Biochemist: A methionine, with its long, flexible side chain, lies on a strand at our site on phage baseplate assembly protein V from Pseudomonadota. The binder is a nanobody, numbered sequentially rather than by an antibody scheme.

Target: MSAAPFFGKYRGTVVNNIDPLQIGRIQAMVPDVAGLIPSSWAMPCVPVAGINMGVFTVPPIGAGVWMEFERGDPDYPIWVGGYWGSAAETPLLAHAVPPGL

Starting binder: QVQLVESGGGLVQAGGSLRLSCAASGYVDSIIIMGWFRQAPGKEREGVAAMLTSTGTTLYADSVKGRFTISRDKGKNTVYLQMDSLKPEDTATYYCAAQLKYDGELSKYQWGQGTQVTVSS

Predicted complex (target, then binder):
Amino acid sequence: MSAAPFFGKYRGTVVNNIDPLQIGRIQAMVPDVAGLIPSSWAMPCVPVAGINMGVFTVPPIGAGVWMEFERGDPDYPIWVGGYWGSAAETPLLAHAVPPGL
Amino acid sequence: QVQLVESGGGLVQAGGSLRLSCAASGYVDSIIIMGWFRQAPGKEREGVAAMLTSTGTTLYADSVKGRFTISRDKGKNTVYLQMDSLKPEDTATYYCAAQLKYDGELSKYQWGQGTQVTVSS
């Protein structure tokens, strides 16, 4: 049995975002990697992190996330960013029209 | 623990339709994913469709996208799989599946006993 490494970014859907270790991990379905079986806990890739310092965000259940895998190994997922699946999912203010229009 | 009971399988001609049902009972409040897997003889079990119970978000295998629709009965722990434009390749035992969450941890999928779908040419 050979498992081809999974390099690059894969689309995922968040299924669990309550990390018992409280370090921003999530679990996602990544259909191109494991079908409809949720991943192990995916480490966050944040813009900056340090002792008592950094960006802490957690995507909601059902959100689209970009997934990568440490050294291509599907047992070591990382979530590296989000995506919107349609314009309807984007923040309303991103499409705001100035008052009077 | 949950119990999952499938129904609605049968024999159908290619191009036809079937609707599968799955009723969940037991500790249903802990279910966070309900879905359908299938297994043809000599093949590995594969995911077909899933629904996240909190948001209603659905996911589908590429092979069934556009032909199958997962849905649920509001206020009940019953999910459906509407299967349209059936092909002989869809012939398989279809299993209802659920994942539960306890204390932040996901269970492995719990499975029903399966219902046979046979699509003749």

How do they meet?

Structural biologist: The structures and the effect of every swap are computed, not measured. The binder's CDR1 and CDR2 cover that methionine, target M29, along with T13 and V15. CDR3 reaches target N16, L36 and P38.

Biochemist: What comes of the first trial, S54G, L59V and Y109A in the binder?

Structural biologist: A large predicted loss. V59 still meets target T13 and M29 and adds L36, but A109 gives up the tyrosine's hydrogen bond to the L36 backbone, and G54 loses a faint contact with target I61. The missing bond may matter, though the swaps can't be separated.

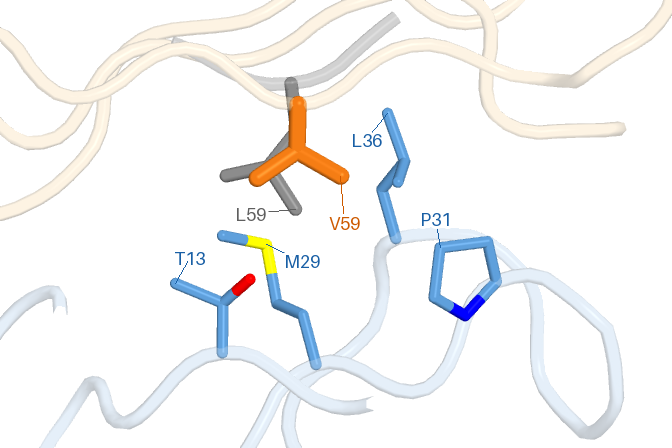
Binder L59V beside target T13, M29, P31 and L36, with the old side chain gray, the new one orange and target residues blue. Dashes in these pictures mark polar contacts in a single prediction; the description keeps to bonds found in a majority of the models.

Biochemist: And T57R with K101N?

Structural biologist: The ranking is essentially unchanged, so the start remains the best design so far. Where threonine only grazes target T13 and G62, the longer arginine lies against both and hydrogen-bonds to the G62 backbone. N101 preserves the lysine's hydrogen bond to target N16. The added contacts bring no evident benefit.

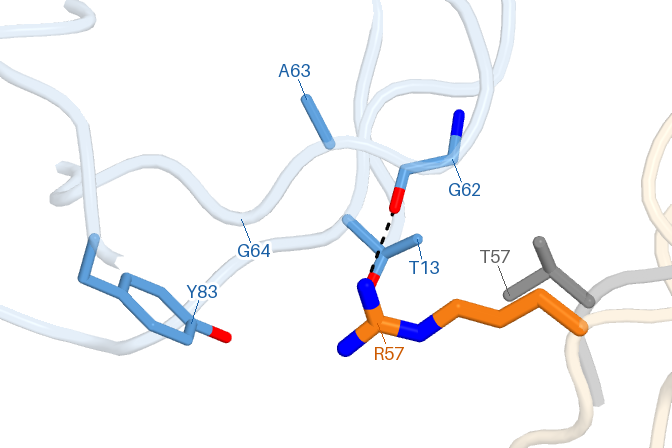
Binder T57R near target T13, G62 and Y83.

Biochemist: How about I33F, Q99L and L106W?

Structural biologist: That design is expected to be a much weaker binder. Originally, I33 rests on target V15 and M29, Q99 on P38, and L106 on N16, Q27 and P38. The aromatic rings may be too bulky there, but the variant can't be placed reliably, so its contacts are unknown.

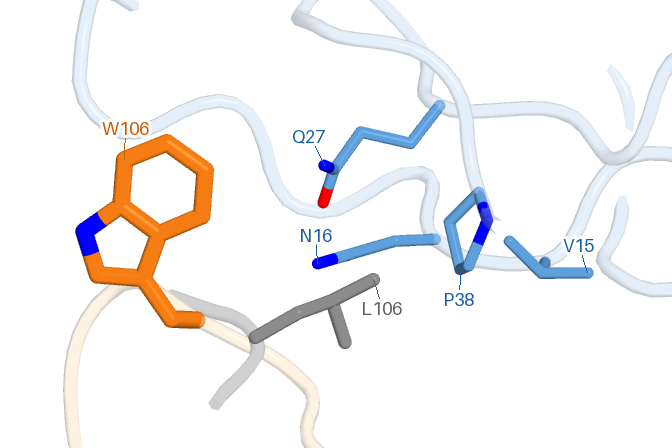
Binder L106W among target V15, N16, Q27 and P38.

Biochemist: What do T57K, L106A and Y109K do?

Structural biologist: They rank far lower, with no dependable placement. Alanine is probably too short to cover target N16, Q27 and P38 as L106 does, and lysine may not reproduce Y109's bond to target L36. T57 has little contact to lose.

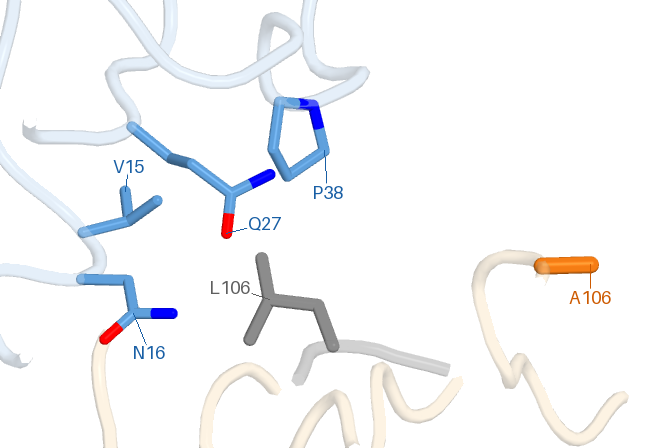
Binder L106A, overlaid on the earlier pose, with target N16, Q27 and P38.

Biochemist: And A50G, L52F and L59T, all in CDR2?

Structural biologist: Binding is predicted to be much weaker. A50 and L59 both touch target M29, while L52 leans on target V15. Glycine and threonine would strip nonpolar surface from around the methionine, and phenylalanine might crowd the valine, though the new geometry is uncertain.

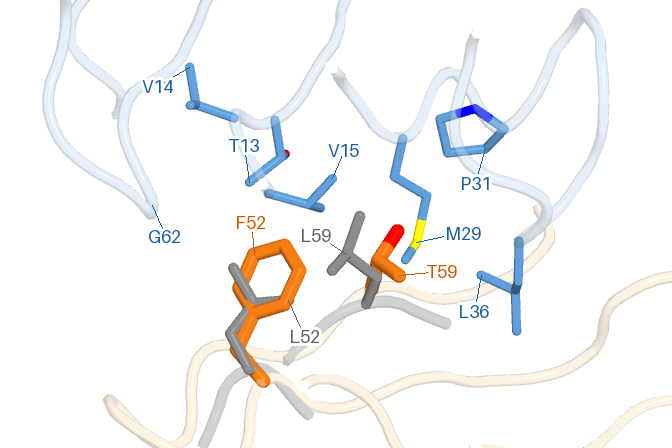
Binder L52F and L59T facing target T13, V15 and M29.

Biochemist: What about S54Y with Y109F?

Structural biologist: The predicted loss is large, and the binder's position is unsettled. Phenylalanine keeps the ring but lacks the hydroxyl that presumably bonds to the backbone of target L36. However, a tyrosine where S54 just brushes target I61 could also be responsible.

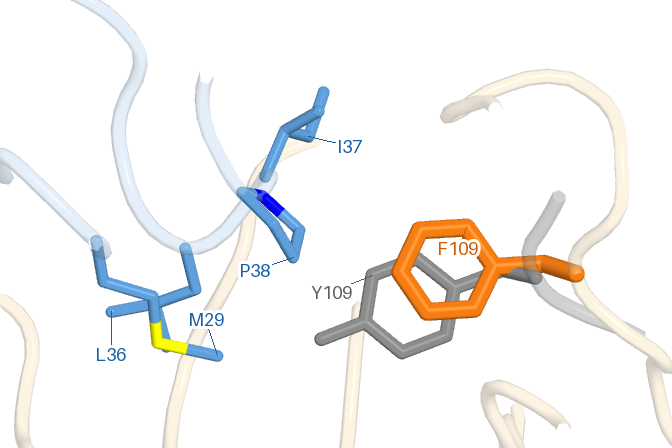
Binder Y109F, overlaid on the earlier pose, beside target L36, I37 and P38.

Biochemist: How do L52Q, L59Y and G104L fare?

Structural biologist: Far lower in the ranking, and without a trustworthy complex. The original leucines give target V15, T13 and M29 nonpolar cover, which a polar amide or a broad ring may not match. G104 bonds to target N16 through its backbone, and adding a side chain could distort that arrangement.

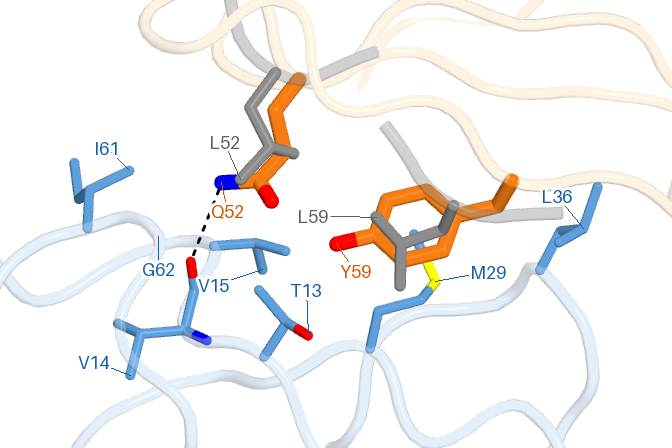
Binder L52Q and L59Y near target T13, V15 and M29.

Biochemist: Take L52F, G104F and Y109L.

Structural biologist: The variant is predicted to bind far more weakly. Its contacts are unresolved, but the swaps put at risk G104's bond to target N16 and Y109's to L36, while adding bulk beside target V15.

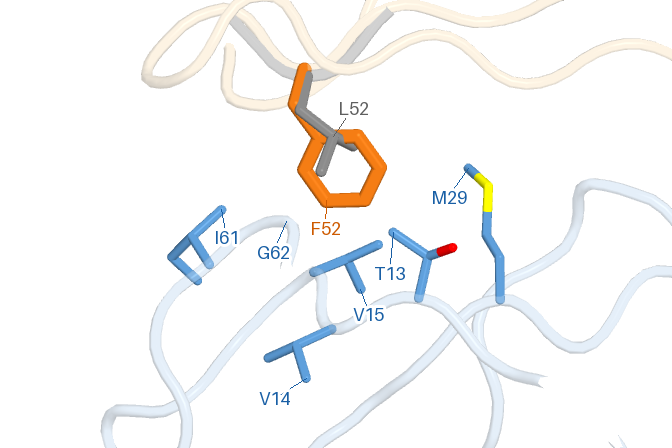
Binder L52F, overlaid on the earlier pose, with target V15, M29 and I61.

Biochemist: And I33S, T57D and Y109L?

Structural biologist: Another large predicted loss, with no clear docking. Small, polar serine seems a poor substitute for isoleucine against target V15 and M29. Leucine's side chain cannot hydrogen-bond to target L36, and aspartate would bring a charge near target G62.

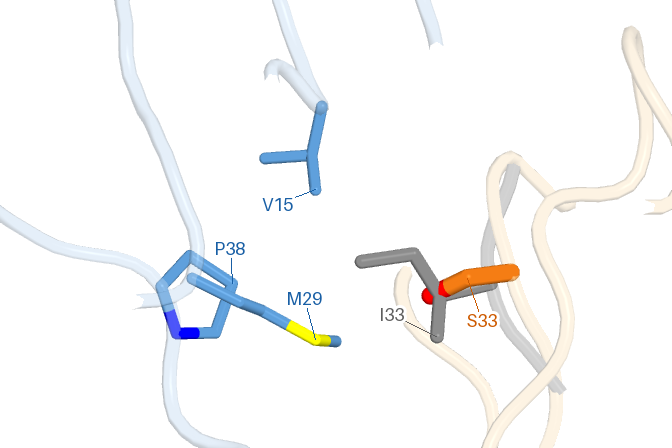
Binder I33S, overlaid on the earlier pose, by target V15, M29 and P38.

Biochemist: What happens with L59N and Y109K?

Structural biologist: A much weaker binder is expected. Asparagine is about leucine's size but polar, so it may suit target M29 poorly, and flexible lysine replaces the rigid tyrosine that reaches target L36. No firm structure backs either explanation.

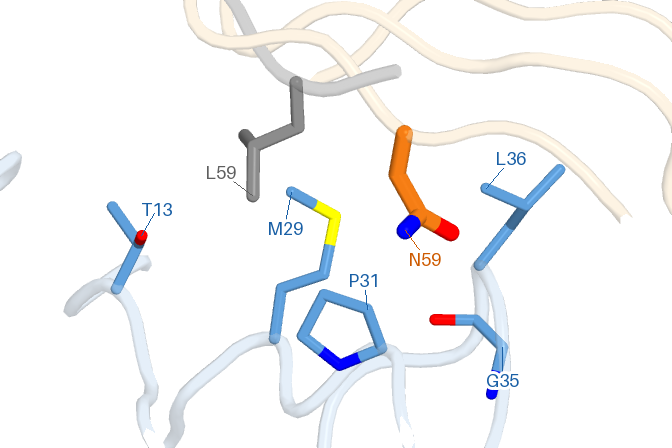
Binder L59N beside target T13, M29 and L36.

Biochemist: How about I33L, T55K and L106H?

Structural biologist: This trial ranks far lower, and its binding mode is unclear. Leucine changes the branching against target V15 and M29, lysine puts a charge where T55 meets target I61, and histidine offers target P38 a polar ring. Any of these could spoil the fit.

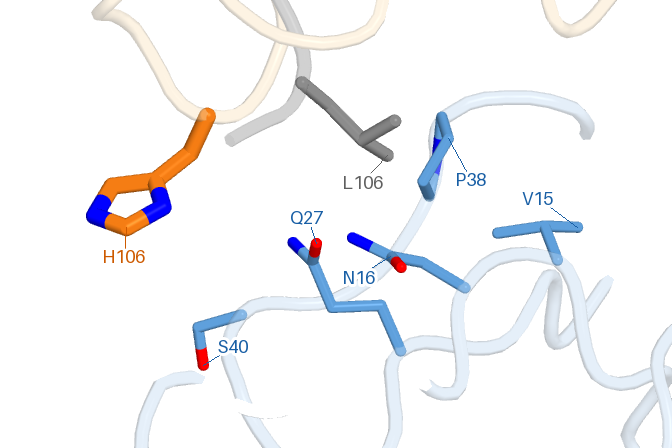
Binder L106H, overlaid on the earlier pose, near target N16, Q27 and P38.

Biochemist: And K101A, L106R and Y109R in CDR3?

Structural biologist: They bring a steep predicted loss. Alanine cannot make K101's hydrogen bond to target N16, and the arginines would carry charge toward nonpolar target P38 and L36. That is inference from the old contacts, since the new ones are undetermined.

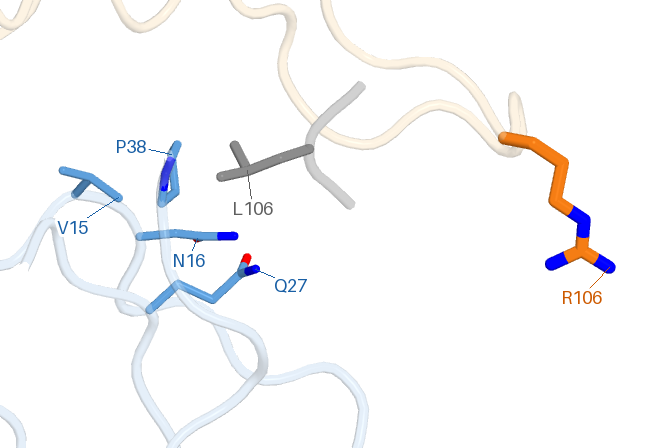
Binder L106R, overlaid on the earlier pose, with target N16, Q27 and P38.

Biochemist: What of I33K with E105Y?

Structural biologist: It is predicted to bind much more weakly, with no reliable orientation. E105 only skims target P20 and W41, so the likelier cause is a charged lysine replacing I33 against hydrophobic target V15 and M29, although neither swap is tested alone.

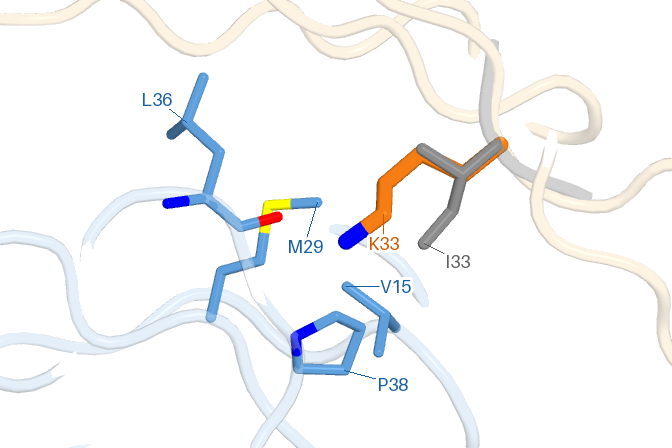
Binder I33K, overlaid on the earlier pose, facing target V15 and M29.

Biochemist: And Q99I with K108P?

Structural biologist: That is a predicted gain, and it becomes the best design so far. I99 sits against target P38 as glutamine does, and its branched hydrocarbon may suit the proline ring better. Leucine here belongs to an earlier losing trial, so hydrophobicity is no guarantee. Neither residue at binder position 108 holds a target contact; proline might stiffen the loop. The credit belongs to the pair.

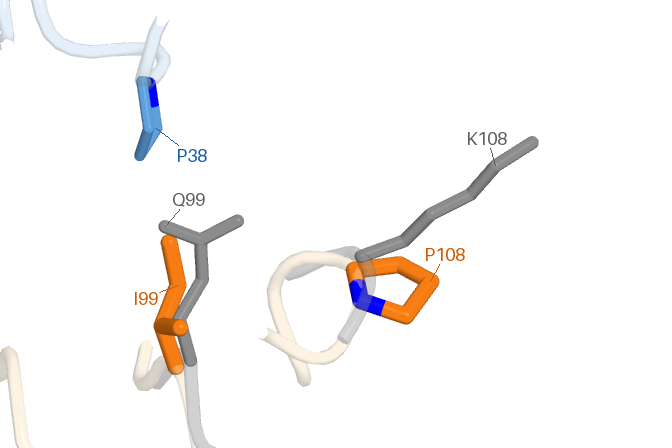
Binder Q99I and K108P with target P38.

Biochemist: What do I32A, M34Y and E105Q do on that background?

Structural biologist: The result is predicted to bind more tightly, so all three join the best design so far. A32 loses a marginal contact with target V15, position 34 has no lasting contact either way, and Q105 just reaches target N16. Binder L106 also loses its contact with target Q27. These contacts don't explain the gain.

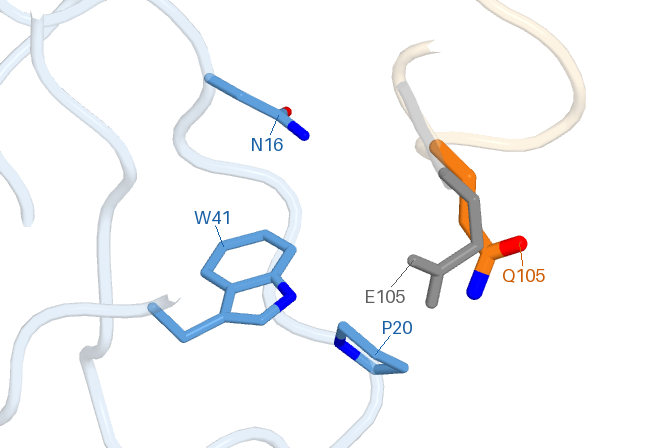
Binder E105Q near target N16, P20 and W41.

Biochemist: And L59K with I99R?

Structural biologist: That ranks far lower, so neither is kept. Charged side chains replace L59 against target T13 and M29, and I99 against P38. Burying those charges would probably be costly, but the variant has no credible placement to show it.

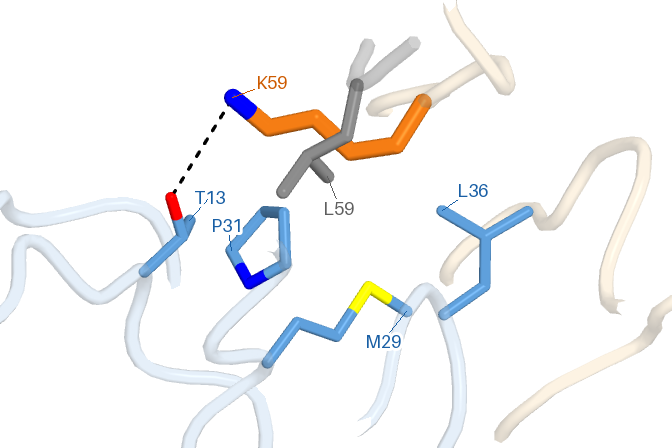
Binder L59K beside target T13, M29, P31 and L36.

Biochemist: Which design comes out best overall?

Structural biologist: The one carrying I32A, M34Y, Q99I, E105Q and K108P. It is expected to be a much stronger binder than the start, and its interface is predicted with confidence.

Its sequence: QVQLVESGGGLVQAGGSLRLSCAASGYVDSIAIYGWFRQAPGKEREGVAAMLTSTGTTLYADSVKGRFTISRDKGKNTVYLQMDSLKPEDTATYYCAAILKYDGQLSPYQWGQGTQVTVSS

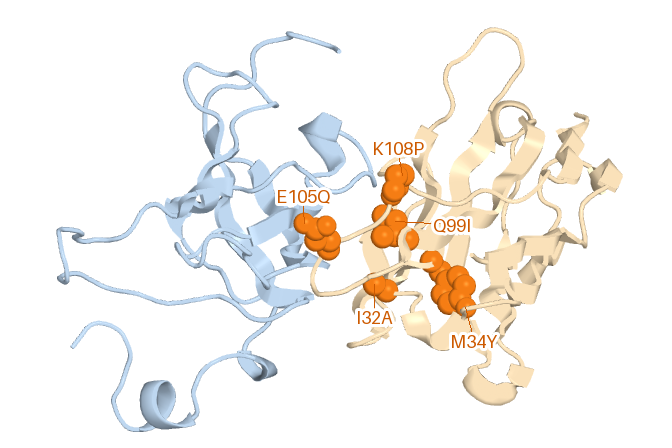
The whole final complex, with the target pale blue, the binder pale orange and side chains that differ from the start as orange spheres.

Biochemist: So what does this target want from a binder?

Structural biologist: The predictions favor closely fitted nonpolar side chains over target V15 and M29: binder I33, A50, L52 and L59. Binder F37 covers target L36 and I37, aliphatic I99 and L106 meet target P38, and the small T55 and T57 lie against target I61 and G62.

They also favor hydrogen bonds to target N16, from the binder's G104 backbone and a polar residue at 101, and to the target L36 backbone from Y109, which also rests against target I37. The gains leave most of this intact, changing position 99 and residues with little or no target contact.

The designs that rank lower replace binder Y109 or G104, or change the size, shape or polarity of the nonpolar core, so those are the swaps to avoid. Because they all come in combinations, that pattern is firmer than the verdict on any single one.